Designing a nanobody against PqqD

The target is bacterial coenzyme PQQ synthesis protein D (PqqD): MNLELNTRIVRIADLMTTSVDKEIIIMNLAKNNYVALDDIGRRIWAILENPCRIDELCQQLSQEYKTDLAQVTADVLPFLNELQAEGLVCTADEV

The starting nanobody, numbered sequentially along its chain, is: QVQLQESGGGLVQAGGSLRLSCAASGSISSFDAAGWYRQAPGKQREFVAISRGYSSVYAGSVKGRFTISRDNAKNTVYLQMNSLEPEDTAVYYCNVQRDDEEYWGQGTQVTVSA

In silico complex, binder last:
Amino acid sequence: MNLELNTRIVRIADLMTTSVDKEIIIMNLAKNNYVALDDIGRRIWAILENPCRIDELCQQLSQEYKTDLAQVTADVLPFLNELQAEGLVCTADEV
Amino acid sequence: QVQLQESGGGLVQAGGSLRLSCAASGSISSFDAAGWYRQAPGKQREFVAISRGYSSVYAGSVKGRFTISRDNAKNTVYLQMNSLEPEDTAVYYCNVQRDDEEYWGQGTQVTVSA
Repeated sequence: MNLELNTRIVRIADLMTTSVDKEIIIMNLAKNNYVALDDIGRRIWAILENPCRIDELCQQLSQEYKTDLAQVTADVLPFLNELQAEGLVCTADEV
Repeated sequence: QVQLQESGGGLVQAGGSLRLSCAASGSISSFDAAGWYRQAPGKQREFVAISRGYSSVYAGSVKGRFTISRDNAKNTVYLQMNSLEPEDTAVYYCNVQRDDEEYWGQGTQVTVSA
């Protein structure tokens, strides 16, 4: 699945999560997998509590981490695609 | 070309630990993902764990027992396997992905005795 910068995305409700040290562990019962997010992944997960356009998400992260927008976008898109493939996020039309 | 060499396999009793290593011939930081799969005799190859940018994904069967990590300075991917069970017996394969290309190691045997 290829997400686009103008896509509005949100995290799936009702997922089982727990915190271990600085990571968040998210259970994917449908696939019988679990996902561990690091500091940046955890921040993105928190922002996606509410629907957010991907370009706006990247702009916010670029400002928060003082990192070039092009680099943030190149890193965030594959991460969001992985979360979607694991069923952890969806487009706003699916909410 | 990317070449992968696994090591660290062997025979261990149930409850024991092993750490698998996968050394890459290129910079591991340039890979989109790096992970481990396994194949037990008579079974299909199955997913174990994969490390990508901000996250790692694990099969539920290894929940809490296995940890994937990278050491970019050594161009190496690790799989720490704790609380091993006989059902973990398999050949473990390293896998890395870059762009549209996927690379596999030769495999390392892990045998867990009761």

All structures and binding outcomes here are computational estimates, and none has been measured.

What happens with Y54→R and S56→I, which put a positive charge and a branched hydrophobic group into the binder's CDR2 loop? The starting design, our first working design, has no reliable placement on the target, so neither old residue has known contacts.

Result: The modelled interaction gets weaker. The placement stays uncertain, leaving no contacts to explain why, and both edits are dropped.

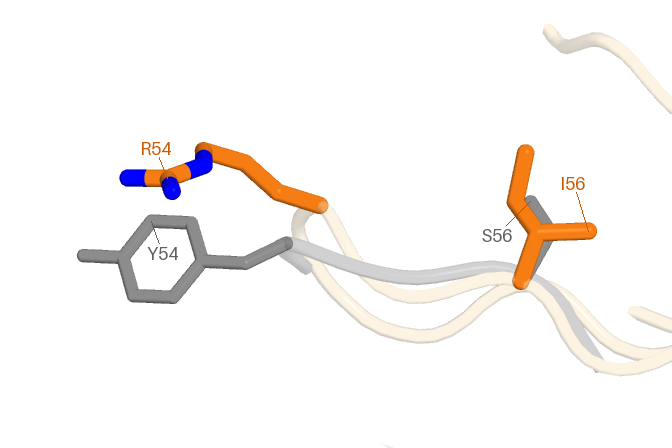
Y54→R and S56→I, with the old binder laid onto the new pose, old side chains gray, new ones orange, and no target residue (blue in these close-ups) near enough to draw. Only one of the repeated predictions is pictured each time, with dashes for its possible hydrogen bonds; the text counts only contacts that most of the models share.

How does Y58→L fare on its own? It trades a CDR2 tyrosine, with no established partner, for a smaller aliphatic side chain.

Result: Predicted binding weakens, and the edit is set aside. No dependable pose emerges to suggest a cause.

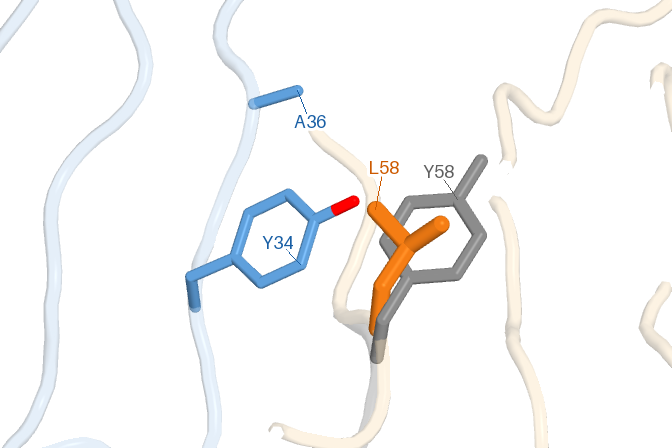
Y58→L beside target Y34 and A36.

What about I50→Y with Y54→V? Neither old residue has assignable contacts, and the pair adds a ring at one CDR2 position while removing one at another.

Result: This design is weaker in the model, so the starting sequence stays. With the pose still unresolved, neither edit can be singled out.

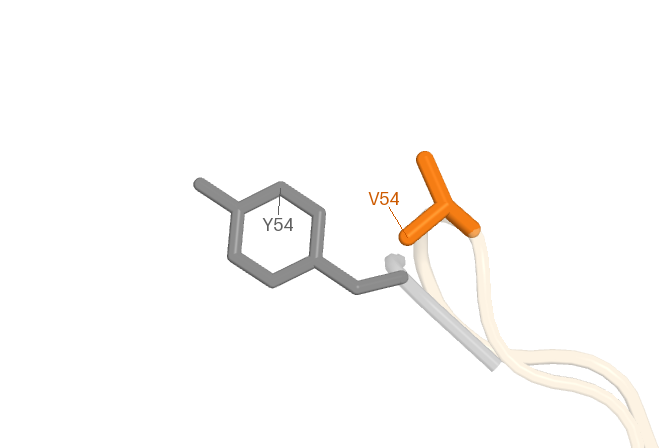
Y54→V, with the old binder laid onto the new pose and no target residue near enough to draw.

What follows from Y58→V and A59→N? These CDR2 neighbours, also without known partners, become a short branched residue and a polar amide.

Result: The computed interaction weakens, and the pair is discarded. Again there is no trustworthy pose to interpret.

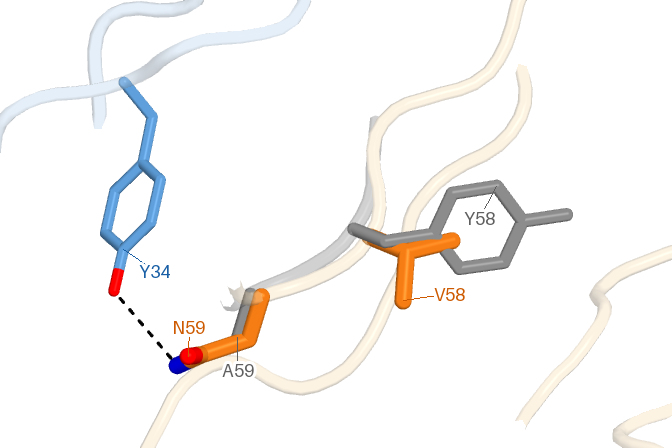
Y58→V and A59→N near target Y34.

How does the binder respond to Y54→W and S55→V? Neither old residue has a defined contact, and the edits supply a larger ring and replace a hydroxyl with a methyl group.

Result: The modelled interaction gets much stronger, and this becomes the working design. A clear pose appears. Binder W54 lies against target D38 and the helix residues I40, I44, D75, V76 and F79, and its backbone hydrogen-bonds to that of D38. Binder V55 meets target L37, F79 and E82.

The broad indole and its hydrophobic neighbour probably anchor the loop by covering a largely nonpolar patch. Because they arrive together, they share the credit.

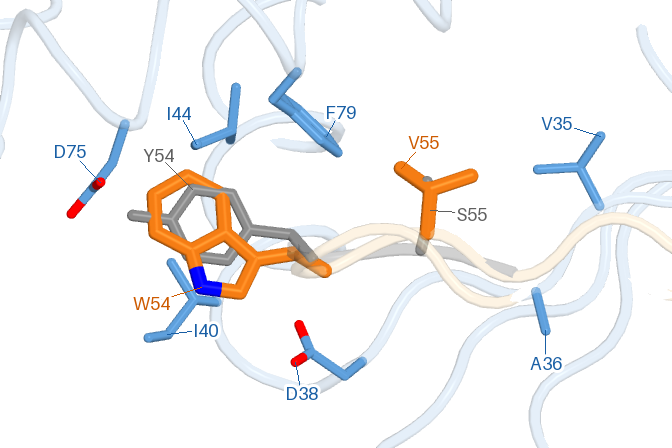
Y54→W and S55→V among target V35, A36, D38, I40, I44, D75 and F79.

What does removing a single hydroxyl with Y58→F do? In this pose, binder Y58 makes a backbone hydrogen bond with Y34, on a strand of the target.

Result: Predicted binding gets stronger, and F58 joins the working design. The backbone bond remains and no new contact appears, so the contacts do not explain the gain. A less polar side chain may suit the spot now that the loop is docked.

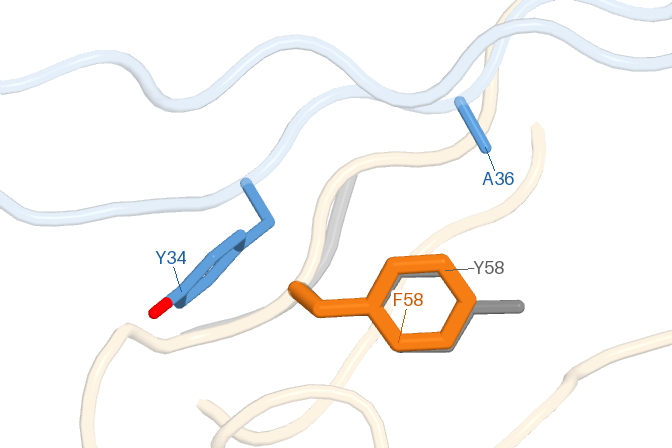
Y58→F beside target Y34 and A36.

Where does R52→S lead? Binder R52, in CDR2, rests against E82 on a target helix and forms a salt bridge with it. Serine is short and neutral.

Result: The modelled interaction becomes far weaker, and R52 stays. The pose is no longer reliable, plausibly because serine cannot replace the charge pair that helps position the loop.

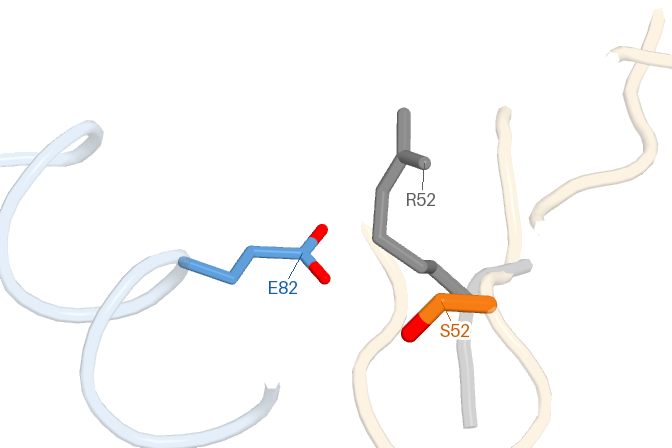
R52→S laid onto the earlier design's pose, with target E82.

And R52→L? Leucine offers more hydrocarbon surface than serine where the binder's arginine packs and pairs with target E82.

Result: Predicted binding falls sharply, the pose dissolves, and the edit is rejected. Nonpolar bulk seems a poor substitute for a long, positive side chain facing a carboxylate.

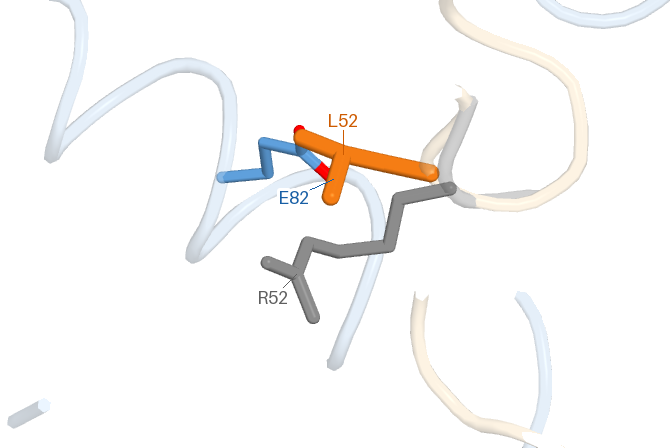
R52→L laid onto the earlier design's pose, with target E82.

What comes of S56→L with F58→D? Binder S56 and F58 make backbone hydrogen bonds to target A36 and Y34, respectively. One side chain grows, and the other turns acidic.

Result: The computed interaction is much weaker, with no settled pose, so neither edit is kept. Leucine might crowd the strand pairing, or aspartate might be costly to shield from water there, but the pair cannot separate these ideas.

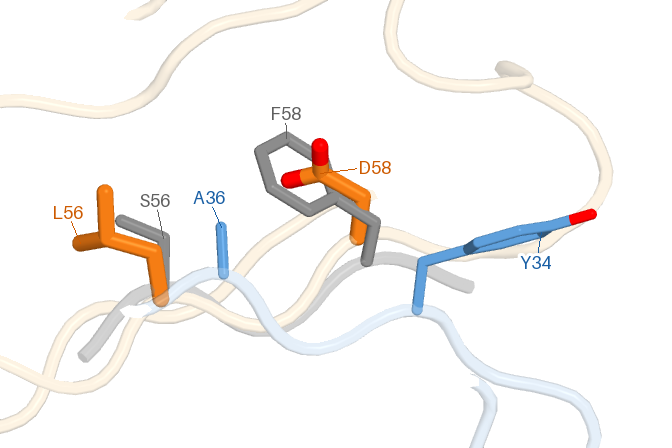
S56→L and F58→D beside target Y34 and A36.

How do V57→F and F58→N fare together? Binder V57 sits against target N33, V35 and E86, while F58 bonds to the backbone of target Y34. The edits in effect shift the ring back one position and leave an amide in its place.

Result: A large loss in predicted binding leaves the working design unchanged. The model no longer places the binder with confidence. Too much bulk at 57, polarity at 58, or both could be responsible.

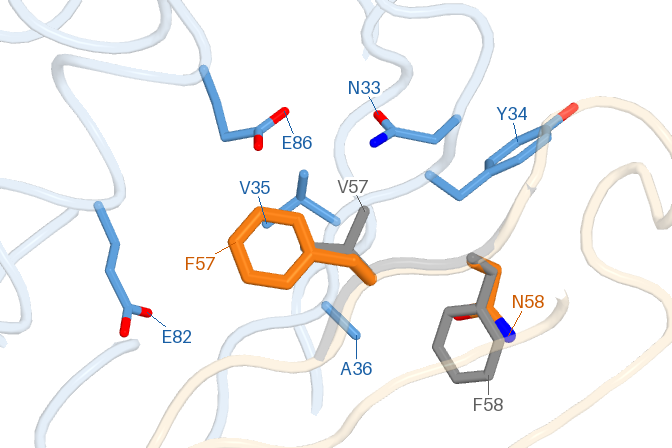
V57→F and F58→N among target N33, Y34, V35, A36, E82 and E86.

What about F58→I alone? It puts a branched hydrophobic side chain on the residue whose backbone pairs with target Y34.

Result: The modelled interaction is about the same, and F58 is retained. I58 makes the same backbone bond, suggesting that a ring is optional in this pose. The earlier leucine and valine at 58 were tried before there was a clear pose, so they are hard to compare.

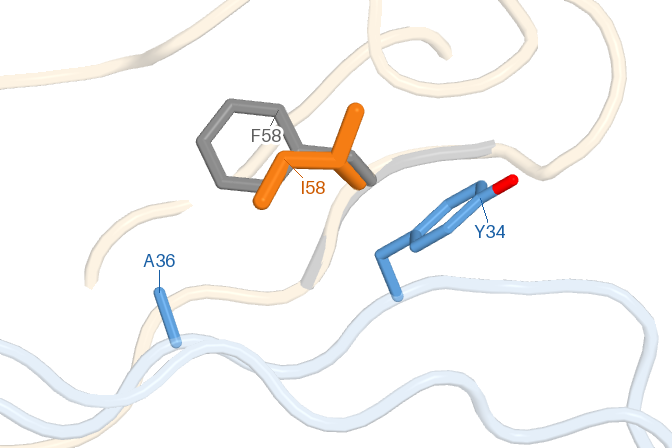
F58→I beside target Y34 and A36.

What happens when V55→M accompanies S56→A? Binder V55 contacts target L37, F79 and E82, and S56 bonds to the backbone of target A36. The first side chain lengthens, while the second loses its hydroxyl.

Result: The interaction strengthens in the model, and both edits enter the working design. M55 keeps valine's partners and also reaches target V35, which binder V57 no longer touches. A56 preserves the backbone bond. Flexible methionine may fill the space between the target's strand and helix more fully, though alanine could also contribute.

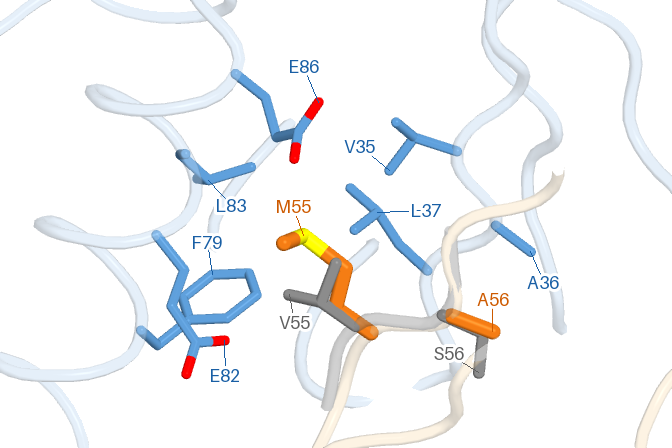
V55→M and S56→A among target V35, A36, L37, F79, E82, L83 and E86.

What if R52→A and A56→K move a positive charge along the loop? Binder R52 currently pairs with target E82, and A56 bonds to the backbone of target A36.

Result: The modelled interaction gets weaker, and both edits are dropped, although the pose survives. A52 has no consistent partner. K56 keeps the backbone bond, packs against target A36 and forms a salt bridge with target E23. Binder W54 trades its packing on D38 for G41, and M55 gains target E86.

The new salt bridge may partly offset the lost one. The binder can evidently dock without R52 in this setting, and position 56 can hold a long side chain.

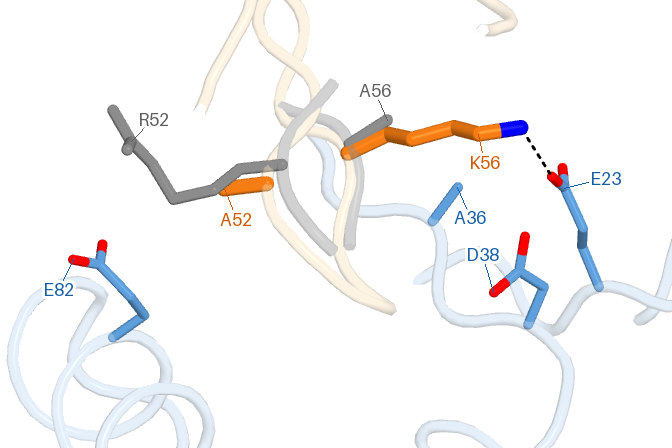
R52→A and A56→K with target E23, A36, D38 and E82.

How do S30→G and V57→I play out? Binder S30, in CDR1, makes no lasting contact, whereas V57 touches target N33 and E86.

Result: Predicted binding is essentially unchanged, and the working design stands. G30 likewise has no steady partner, and I57 meets the same two target residues as valine. Its extra carbon seems to fit without adding anything useful.

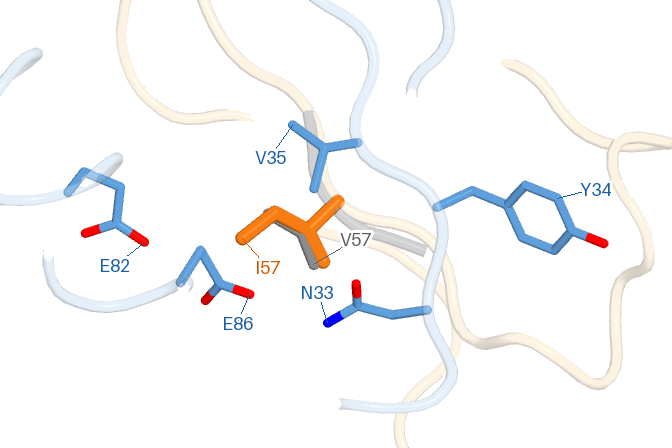
V57→I among target N33, Y34, V35, E82 and E86.

What is the effect of R52→H with G53→E? Binder R52 holds the salt bridge to target E82, and its neighbour G53 only grazes target D38.

Result: The computed interaction weakens greatly, no reliable pose remains, and the pair is discarded. Histidine is shorter than arginine and mostly neutral, so it probably cannot maintain the bridge. Glutamate could also repel target D38 or strain a turn that suits glycine, but the two edits cannot be judged separately.

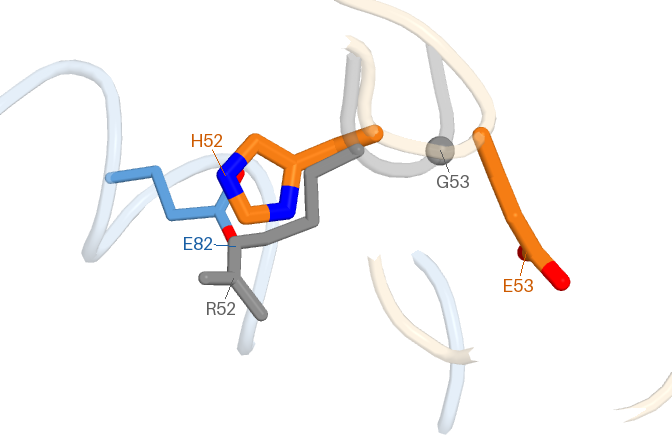
R52→H and G53→E laid onto the earlier design's pose, with target E82.

What does V57→W do? It places a large indole where the binder's valine lies against target N33 and E86.

Result: The modelled interaction gets weaker, so V57 stays. W57 packs against target E82 and E86 and hydrogen-bonds to E86, but no longer touches N33. Meanwhile binder R52 loses both its packing and its salt bridge with E82, and M55 loses target V35. The ring appears to gain its contacts by displacing more valuable ones.

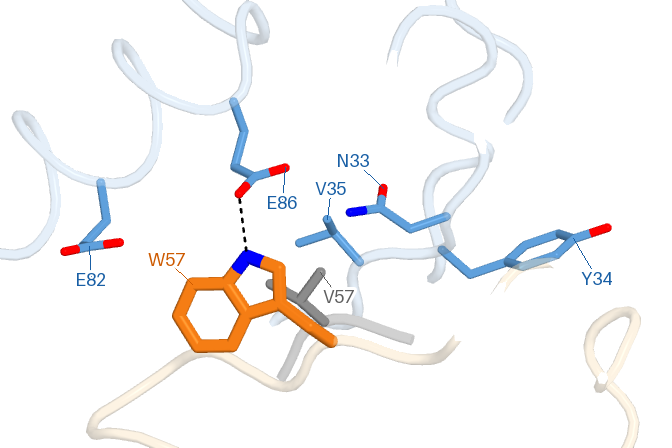
V57→W among target N33, Y34, V35, E82 and E86.

The best design overall carries Y54→W, S55→M (by way of valine), S56→A and Y58→F, and is predicted to bind far more strongly than the start, in a confident pose. Its sequence is: QVQLQESGGGLVQAGGSLRLSCAASGSISSFDAAGWYRQAPGKQREFVAISRGWMAVFAGSVKGRFTISRDNAKNTVYLQMNSLEPEDTAVYYCNVQRDDEEYWGQGTQVTVSA

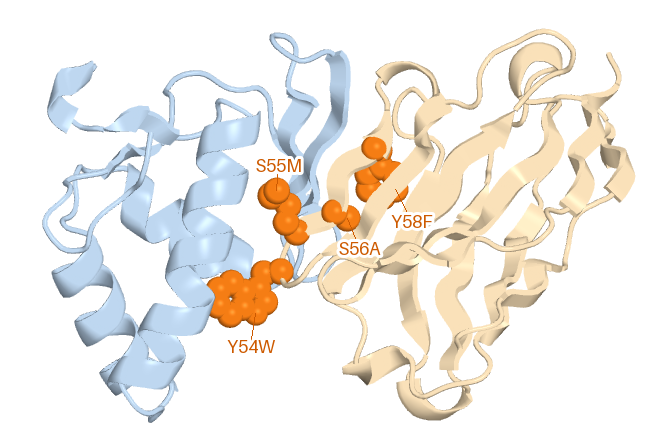
The whole final complex, with the target pale blue, the binder pale orange and side chains that differ from the start as orange spheres.

The predictions favor a binder whose CDR2 runs along a strand of PqqD while reaching onto its helices. Backbone hydrogen bonds link binder W54, A56, F58 and framework G60 to target D38, A36, Y34 and N32, respectively. The main hydrophobic contacts come from tryptophan at 54, against target I40, I44, V76 and F79, and methionine at 55, against target V35, L37 and F79.

Around that core, the models prefer arginine at binder position 52 to pair with target E82, alanine at 56 alongside M55, compact valine or isoleucine at 57, and nonpolar phenylalanine or isoleucine at 58. They argue against replacing R52 or putting a large ring at 57. Leucine at 56, aspartate or asparagine at 58 and glutamate at 53 also look risky, though each was tried only alongside another edit.